# Fitting an antibody to a CheX-like protein

A methionine sits on a helix of this target, offering its flexible, oily side chain amid a surface rich in aspartate and glutamate. The target is a chemotaxis phosphatase CheX-like domain-containing protein from Micrococcales, and the binder is an antibody Fv, a pair of heavy-chain and light-chain variable domains.

Target sequence: MIDTRDTLARSVLPIAQDLFAAMVDGEPGLLEPVDALGAPIPDPVHAWVDIVGPTSWRTLVVTARPTADRIARALLQLDDDETVGLDDVRDALGEVANVVGGNLKGMLDGGSSLTLPVVDTTGPAVARAADHAQALLWRGEPLVISLWTSKDGEQL

Starting antibody: VH: EVKLVESGGGLVQPGGSLRLACATSGFNFDDYNFSWVRQPPGKALEWLGFIRTETRGSTTEYSASVKGRFTISRDNSQSSLYLQMNTLRAEDSATYYCARRKPPGFSPFNYWGQGTLVTVSA VL: DIVMTQSPSSLAVSAGEKVTMNCKSSQSLRPFQSSFQALAWYQQKPGQSPKLLIYWASRRRSGVPDRFTGSGSGTDFALTISSVQAEDLAVYYCKQNLYLFTFGGGTKLEIK

The predicted pose of the binder on its target:
């Protein structure tokens, strides 16, 4: 039996890279893994989804507000003279969380559902460190995708 | 102000050739993909082909209806797009538009030119 | 090729009425399992070039009036005009941009 936790954790990076290549950048190579960030992400925006089922999972995307603005412009394909609003950031970062979470859900056996994305400046209530965290640079700017999983009887 | 202006349309005999141009201004031409779209009088819009940015090798894709007869090119130094049409047929009679698309991904045609009329008749 | 089918081919309504026109694709327009749909709507008024109204199936371009609403997912999409005005006289085209580009046949809207 392949460990489901390890399989999903290893999938975060390629899913994120494929998403950014296809929908954000139009080419690969602009979302790159790093071993660690040199500093905490300032002024963070959080976007997350949960997979609810026999085992529950949480996917959390965190980046700085200016980075989130740039992602929103690119992903939503806003005209050059359009102003990026808060709703644009929510749509774009929520979609990043939704696509990563949705792809991870697709790797699970049936019986799971994906929650609608939530985006805010506080982030979800979590009792412990993420089971997996992928640190990334998008066009040189920090972004982290983190993954939690529950065990029988544990709360996310 | 973003502008696209087609020119070069006119009357041509079947089997002839015609070269259309699309002059652009008000944006960085190098950053965009462009399509040619045509519309026969009273009929629907038909996409003909597109050309990618220079950083993507200025590669092209064509619809089956024009592949092998039409060639799209771009001149980034002139901020201009071209459509070379060879072996013209009566069914090629249409208004021809150029349209801009911001790569990457699945973006729409966000700006169009005014069109230039091509009439192919004996 | 992805085939785009629009219905009805034409309709006529009085100003102030609500209209819905439909667009169907031969395959899902959902790129990369995204919740976004690779579908755009264009308006072409008589004697004019097309103008972008809606992209991602439901997102209005800046400056497009609120009476225009795009909806749908997968293969079935709609454009709704909640209260038609005289200036809405046009042909409306849907276009898929998932794999290359395909226009629908258009829906002609006339005002009685």
């Amino acid at each position: 039996m392949i460990d489901t936790r390890d399989t999903l954790a290893r999938s975060v990076l390629p899913i994120a890279q494929d998403l950014f290549a296809a929908m954000v950048d139009g080419e690969p190579g602009l979302l790159e893994p790093v071993d660690a960030l040199g500093a905490p992400i300032p002024d963070p925006v959080h976007a997350w989804v949960d997979i609810v089922g026999p085992t529950s999972w949480r996917t959390l995307v965190v980046t700085a507000r200016p980075t989130a603005d740039r992602i929103a412009r690119a992903l939503l394909q806003l005209d050059d003279d359009e102003t990026v609003g808060l709703d644009d950031v929510r749509d774009a970062l929520g979609e990043v969380a939704n696509v990563v979470g949705g792809n991870l859900k697709g790797m699970l056996d049936g019986g799971s559902s994906l929650t609608l994305p939530v985006v805010d400046t506080t982030g979800p209530a979590v009792a412990r460190a993420a089971d997996h965290a992928q640190a990334l640079l998008w066009r040189g700017e920090p972004l982290v995708i983190s993954l939690w999983t529950s065990k029988d009887g544990e709360q996310l | 102000e973003v502008k696209l202006v087609e020119s070069g349309g006119g009357l041509v005999q079947p089997g002839g050739s015609l070269r259309l141009a699309c002059a652009t201004s008000g944006f960085n031409f190098d950053d965009y993909n462009f399509s040619w779209v045509r519309q026969p009088p009273g009929k629907a819009l038909e996409w003909l082909g597109f050309i990618r940015t220079e950083t993507r090798g200025s590669t092209t894709e064509y619809s089956a209806s024009v592949k092998g007869r039409f060639t799209i090119s771009r001149d980034n130094s002139q901020s201009s797009l071209y459509l070379q049409m060879n072996t013209l047929r009566a069914e090629d009679s249409a208004t021809y538009y150029c349209a801009r698309r911001k790569p990457p991904g699945f973006s729409p045609f966000n700006y169009w030119g005014q069109g230039t009329l091509v009439t192919v008749s004996a | 090729d992805i085939v785009m089918t629009q219905s009805p081919s034409s309709l006529a309504v009085s100003a102030g009425e609500k209209v819905t026109m439909n667009c169907k694709s031969s395959q899902s327009l959902r790129p990369f399992q995204s919740s976004f749909q690779a579908l755009a709507w264009y308006q072409q008024k008589p004697g004019q070039s097309p103008k972008l109204l809606i992209y991602w199936a439901s997102r209005r371009r800046s400056g497009v009036p609120d009476r225009f609403t795009g909806s749908g997912s997968g293969t079935d999409f709609a454009l709704t005009i909640s209260s038609v005005q005289a200036e809405d006289l046009a042909v409306y085209y849907c276009k898929q941009n998932l794999y290359l580009f395909t226009f629908g046949g258009g829906t002609k809207l006339e005002i009685k």

Numbering runs sequentially along each chain, not by an antibody scheme, and that methionine is target Met23. All structures and binding effects here are computed, and none has been tested experimentally. Each trial alters the working design, meaning the best one so far.

## 1. What happens when neighboring CDR-L1 serines are replaced?

Light-chain p.Ser34Val and p.Ser35His replace serines that hydrogen-bond to target Glu95, with the first also resting against target Met23. The variant is a poorer predicted binder and has no reliable pose. Losing small hydroxyl donors beside a carboxylate is a plausible cause, though neither substitution is tested alone.

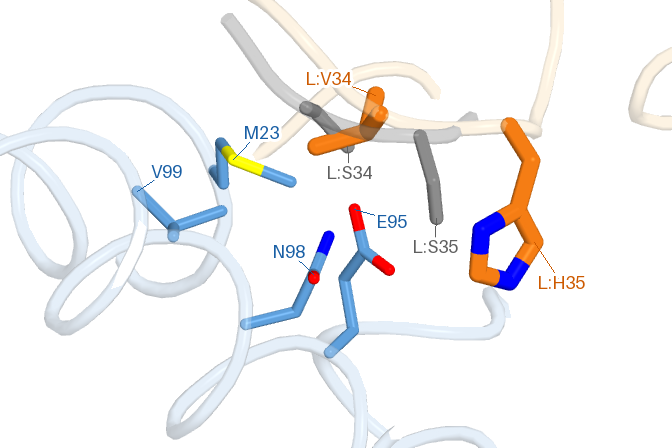
Light-chain p.Ser34Val and p.Ser35His, with old side chains in gray, new ones in orange, and target Met23, Glu95, Asn98 and Val99 in blue. In every panel, a dashed line is a polar contact in that particular model; the text follows the consensus of the predictions, so the two can differ.

## 2. How does tryptophan fare in CDR-H3?

Heavy-chain p.Ser107Trp replaces a serine that lies against target Gln77 and hydrogen-bonds to it through backbone and side chain. Computed binding goes down. The new contacts are uncertain, but a bulky indole may not fit this close polar pairing.

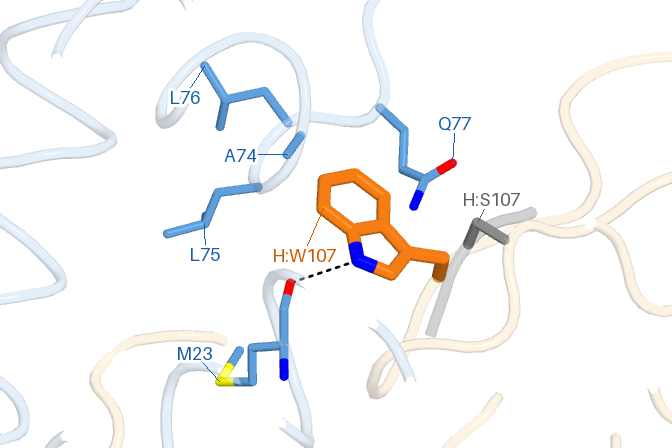
Heavy-chain p.Ser107Trp with target Met23, Leu75, Leu76 and Gln77.

## 3. What comes of changing three loops at once?

Heavy-chain p.Gly105Ile accompanies light-chain p.Phe36Pro and p.Ser62Trp. The CDR-H3 glycine grazes target Ala22 and Gln77, and the CDR-L2 serine brushes target Glu82, while the CDR-L1 phenylalanine nestles against target Met23, Leu75, Leu76 and Glu95.

The combination is predicted to bind worse, with no dependable placement. Trading a well-packed ring for a backbone-constraining proline is one suspect, but any of the three could contribute.

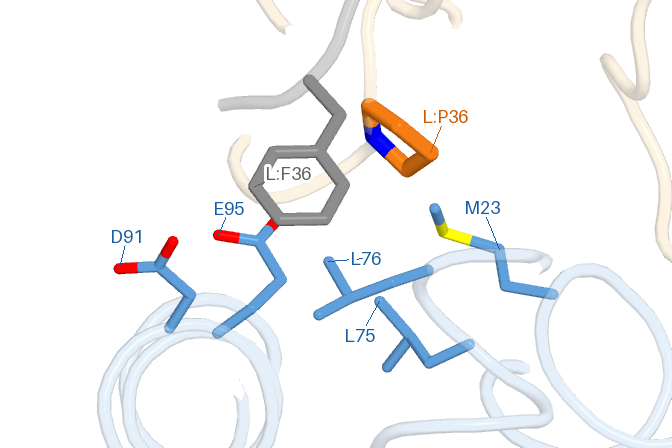
Light-chain p.Phe36Pro, overlaid on the earlier design's pose, with target Met23, Leu75, Leu76, Asp91 and Glu95.

## 4. What if two rings beside the methionine change?

Heavy-chain p.Phe106Leu alters a CDR-H3 ring that leans on target Met23. Light-chain p.Phe36Tyr adds a hydroxyl to the ring contacting target Met23, Leu75, Leu76 and Glu95. Together they are predicted to diminish binding. No trustworthy pose emerges, and the pair cannot tell us whether the lost ring or the added hydroxyl is responsible.

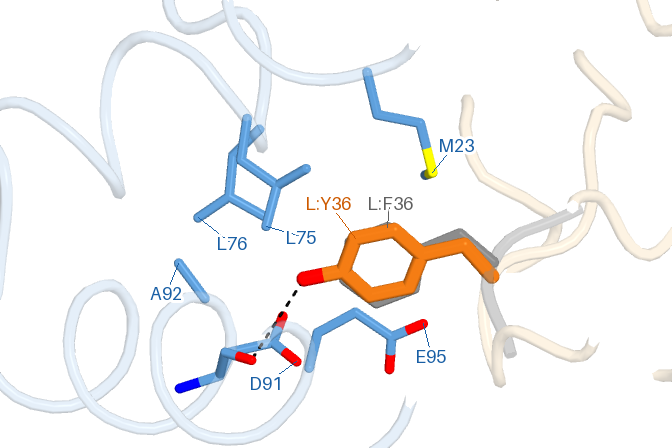
Light-chain p.Phe36Tyr with target Met23, Leu75, Leu76, Asp91 and Glu95.

## 5. How does asparagine compare with serine in CDR-H3?

Heavy-chain p.Ser107Asn puts another polar residue in place of the serine bonded to target Gln77. It is predicted to be damaging, and its contacts are unresolved. Since tryptophan also falls short, the position may need serine's small size as well as its polarity.

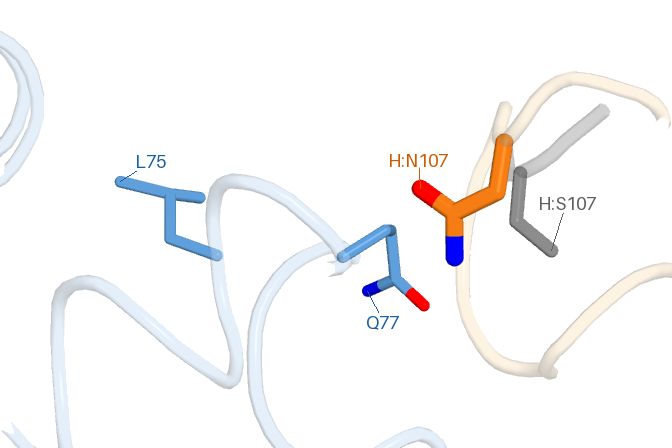
Heavy-chain p.Ser107Asn with target Leu75 and Gln77.

## 6. What does valine do in place of a CDR-L2 arginine?

Light-chain p.Arg59Val replaces an arginine that lies along target Leu76 and forms salt bridges with target Asp88 and Asp91. The result is a poorer predicted binder. Its geometry is uncertain, but short, neutral valine cannot form salt bridges, which probably explains the decline.

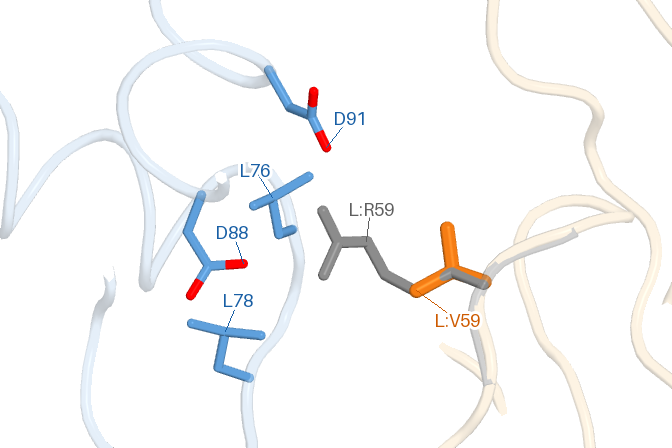
Light-chain p.Arg59Val, overlaid on the earlier design's pose, with target Leu76, Leu78, Asp88 and Asp91.

## 7. What about leucine in CDR-L1 with asparagine in CDR-L2?

Light-chain p.Phe32Leu changes a ring touching target Asp18, Leu19 and Val99, while light-chain p.Arg59Asn replaces the same salt-bridging arginine. Computed binding goes down, and no clear pose results. Lost positive charge would fit both this and the valine result, although the leucine's share is unknown. The starting antibody is still the working design.

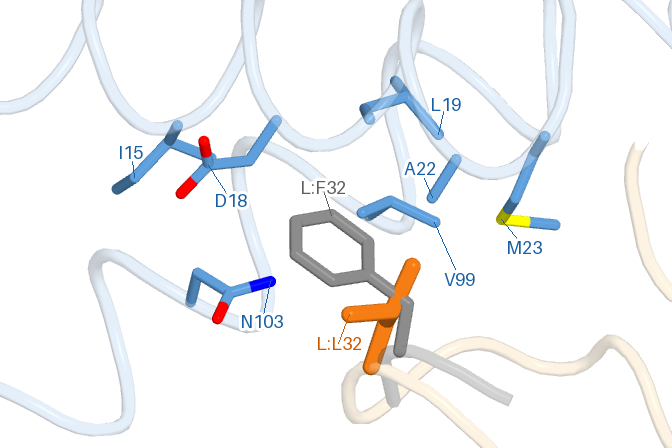
Light-chain p.Phe32Leu with target Asp18, Leu19, Ala22, Met23 and Val99.

## 8. How do methionine and tyrosine fare in the heavy chain?

Heavy-chain p.Arg56Met replaces a CDR-H2 arginine that skims target Gly26 and Glu27, and heavy-chain p.Phe106Tyr modifies the ring on target Met23. This pair is predicted to boost binding and enters the working design.

The tyrosine keeps the ring's contact, while the new methionine finds no consistent partner. These contacts do not explain the gain, and neither substitution can claim it alone.

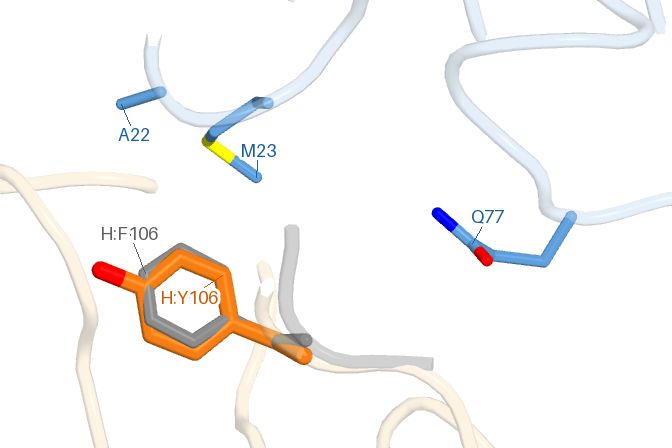
Heavy-chain p.Phe106Tyr with target Ala22, Met23 and Gln77.

## 9. What follows from changing charges at the rim?

Heavy-chain p.Tyr32Glu in CDR-H1 and p.Arg100Tyr in CDR-H3 join light-chain p.Ser62Asp. The old residues make glancing contact with target Asp80, Asp79 and Glu82, respectively. The variant is predicted to bind worse.

The new glutamate sits near target Asp80, the aspartate presses against target Glu82, and the tyrosine has no lasting contact. Elsewhere, heavy-chain Tyr106 gains target Ala22, while light-chain Phe32 loses target Leu19 and Val99. Repulsion is the likely problem, since all three substitutions shift the charge negative beside an acidic loop.

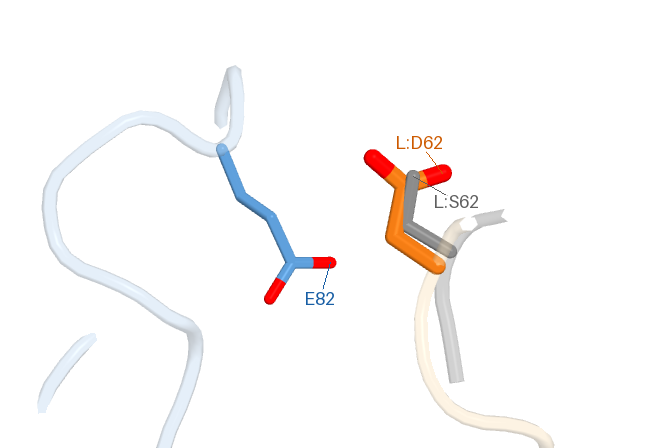
Light-chain p.Ser62Asp with target Glu82.

## 10. What if one loop gains an aromatic residue and another gives one up?

Light-chain p.Gln33Phe changes a CDR-L1 glutamine just within reach of target Asn103, and light-chain p.Trp56Gly removes a CDR-L2 indole resting on target Gln77. Computed binding goes down sharply, leaving no credible pose. Glycine may open a cavity and loosen its loop, but the phenylalanine could also be at fault.

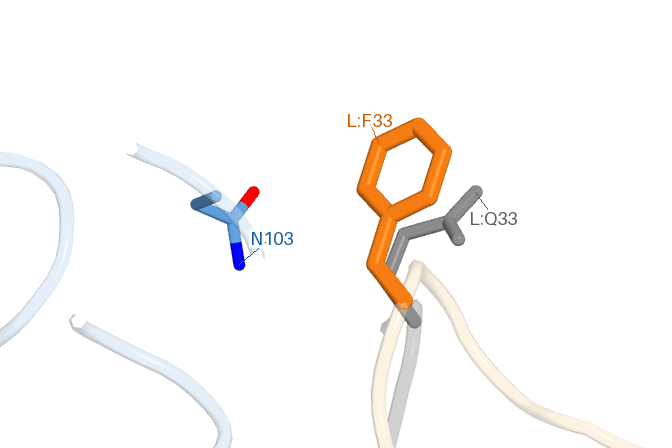
Light-chain p.Gln33Phe, overlaid on the earlier design's pose, with target Asn103.

## 11. Does a hydroxyl matter at light-chain position 32?

Light-chain p.Phe32Tyr extends the ring that meets target Asp18, Leu19 and Val99. It is predicted to be tolerated, with binding about level, so the working design keeps phenylalanine. Tyrosine retains target Asp18 and Leu19 and exchanges Val99 for Ala22 and Met23, apparently an even trade.

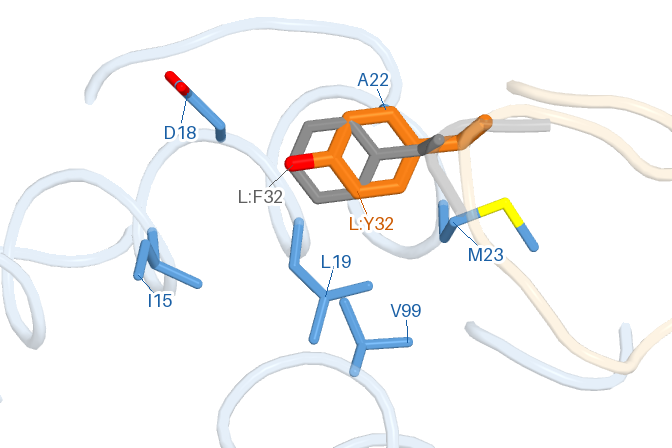
Light-chain p.Phe32Tyr with target Asp18, Leu19, Ala22, Met23 and Val99.

## 12. What does a framework substitution do?

Light-chain p.Tyr55Met replaces a framework tyrosine lightly touching target Leu76 and Leu78. Computed binding is essentially unchanged, and the substitution is not kept. Methionine brushes target Leu76 and Gln77, while light-chain Phe32 slips off target Val99. Such faint contact at the substituted position probably leaves little at stake.

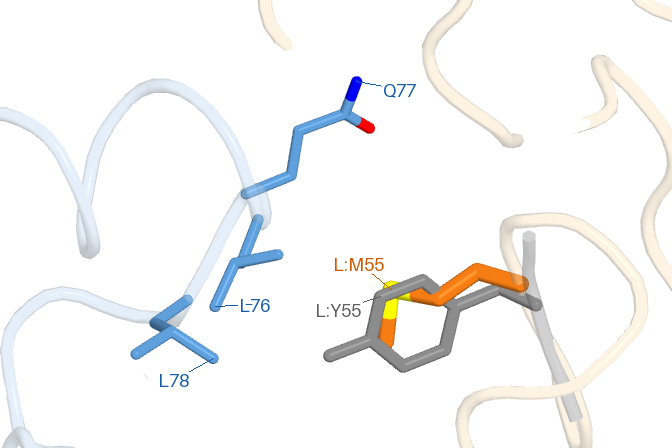
Light-chain p.Tyr55Met with target Leu76, Gln77 and Leu78.

## 13. How does valine fare at light-chain position 36?

Light-chain p.Phe36Val puts a smaller hydrophobic group where the ring lies against target Leu75, Leu76 and Glu95. This is a far poorer predicted binder, and it cannot be placed with confidence. Valine is presumably too short to cover the leucines as the ring does.

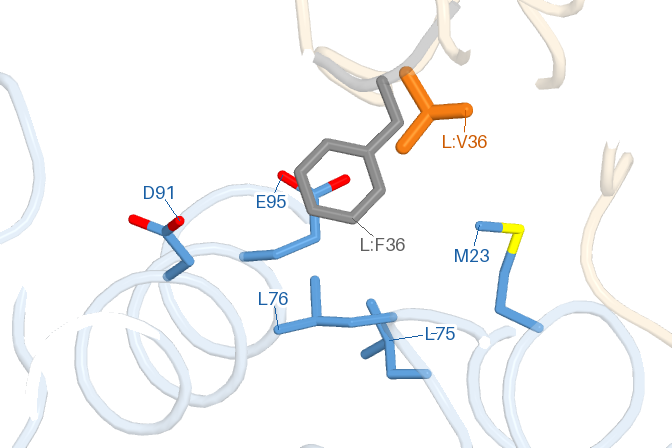
Light-chain p.Phe36Val with target Met23, Leu75, Leu76, Asp91 and Glu95.

## 14. How does tyrosine fare at light-chain position 36?

Light-chain p.Phe36Tyr, now on its own, modifies the same ring on target Leu75, Leu76 and Glu95. The variant is predicted to bind far better and becomes the working design.

Tyrosine preserves that packing and reaches target Asp91, hydrogen-bonding to its side chain and backbone. Across the interface, heavy-chain Met56 and Pro104 settle against target Glu27 and Val24, respectively, and heavy-chain Gly105 bonds backbone to backbone with target Ala22. In exchange, heavy-chain Ser107 loses its packing with target Gln77, heavy-chain Asn110 its bond to target Asp79, and light-chain Phe32 its contact with target Leu19.

The likely advantage is a polar anchor added without sacrificing the ring. That casts suspicion on the heavy-chain leucine in trial 4, although the surrounding design has since changed.

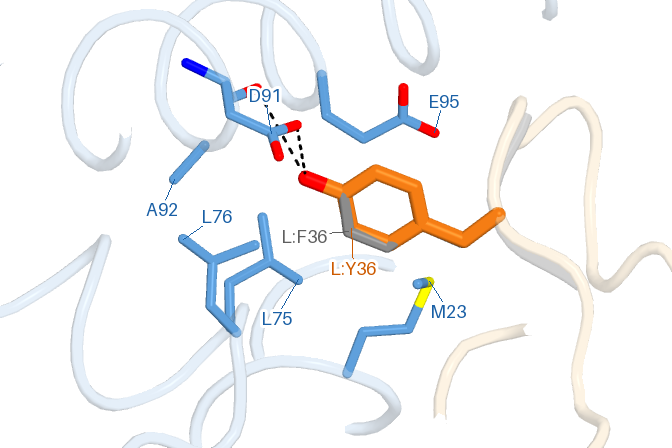
Light-chain p.Phe36Tyr with target Leu75, Leu76, Asp91, Ala92 and Glu95.

## 15. What do three polar heavy-chain substitutions do?

Heavy-chain p.Asn28Thr changes a CDR-H1 residue with no regular target contact. In CDR-H3, p.Gly105Asp replaces the glycine bonded to target Ala22, and p.Asn110Gln lengthens a side chain that grazes target Asp79. The set is predicted to be advantageous, and all three are carried forward.

Threonine remains unengaged. Aspartate keeps the backbone bond and adds packing against target Ala22, while glutamine hydrogen-bonds to the backbone of target Gln77. Extra reach at either CDR-H3 position could help, but their effects are not separated.

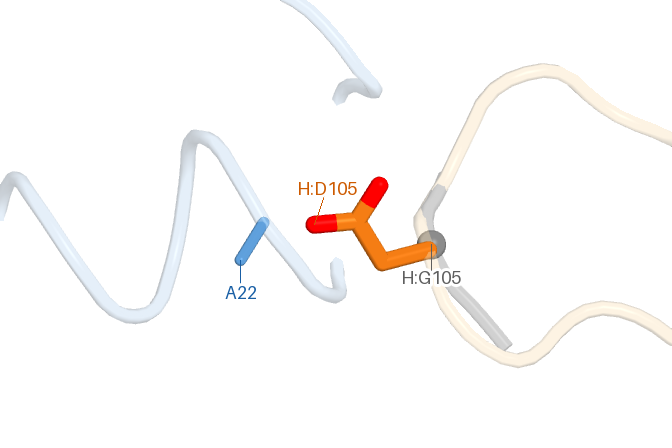
Heavy-chain p.Gly105Asp with target Ala22.

## 16. What does leucine alone do at light-chain position 32?

Light-chain p.Phe32Leu replaces a ring now resting on target Asp18, Ala22 and Met23. Computed binding holds about steady, and the working design stays as it is. Leucine keeps target Met23, and its backbone hydrogen-bonds to target Asn103, perhaps offsetting the lost packing. This tolerance suggests that losing the arginine is the main trouble in trial 7.

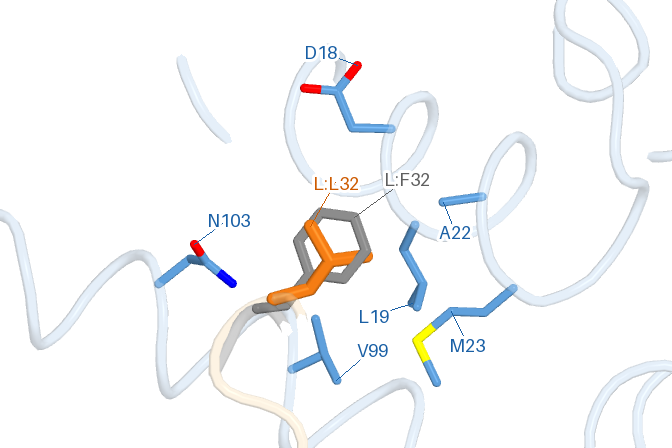
Light-chain p.Phe32Leu with target Asp18, Ala22, Met23 and Asn103.

## The resulting antibody

The best design overall comes from trial 15 and is a far better predicted binder than the start, with a confidently modeled interface. It carries heavy-chain p.Asn28Thr, p.Arg56Met, p.Gly105Asp, p.Phe106Tyr and p.Asn110Gln, plus light-chain p.Phe36Tyr.

Final sequence: VH: EVKLVESGGGLVQPGGSLRLACATSGFTFDDYNFSWVRQPPGKALEWLGFIRTETMGSTTEYSASVKGRFTISRDNSQSSLYLQMNTLRAEDSATYYCARRKPPDYSPFQYWGQGTLVTVSA VL: DIVMTQSPSSLAVSAGEKVTMNCKSSQSLRPFQSSYQALAWYQQKPGQSPKLLIYWASRRRSGVPDRFTGSGSGTDFALTISSVQAEDLAVYYCKQNLYLFTFGGGTKLEIK

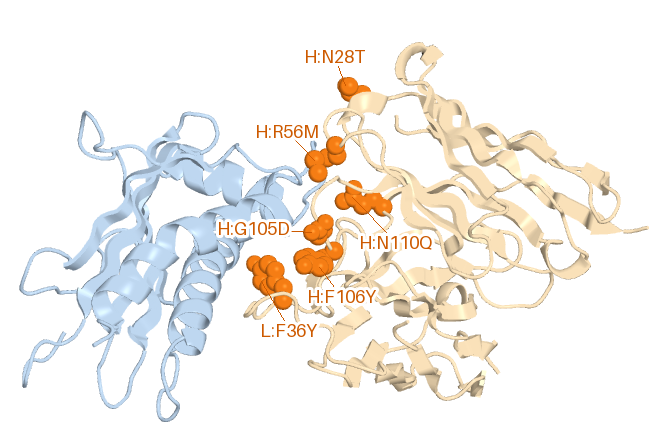
The whole final complex, with the target in pale blue, the binder in pale orange, and side chains that differ from the start as orange spheres.

## What this target wants from a binder

The predictions favor aromatic packing on the target's hydrophobic residues, with polar partners for the acids around them. The clearest preference is tyrosine at light-chain position 36, covering target Leu75 and Leu76 while bonding to target Asp91. Single substitutions also support a long, positive light-chain Arg59 facing target Asp88 and Asp91, and a small heavy-chain Ser107 beside target Gln77.

Grouped substitutions give softer support to light-chain Ser34 and Ser35 at target Glu95, and to the rings of heavy-chain Tyr106 and light-chain Trp56 around target Met23. The same holds for heavy-chain Asp105 and Gln110, which engage the target's backbone. Light-chain position 32 is more forgiving, accepting phenylalanine, tyrosine or leucine, and light-chain position 55 tolerates methionine where tested.

The predictions argue against shrinking the central aromatic residues, enlarging the hydrogen-bonding serines, neutralizing the salt-bridging arginine, or placing acids opposite target Asp79, Asp80 and Glu82. They most clearly reward keeping a well-seated ring and giving it a hydroxyl where a carboxylate lies within reach.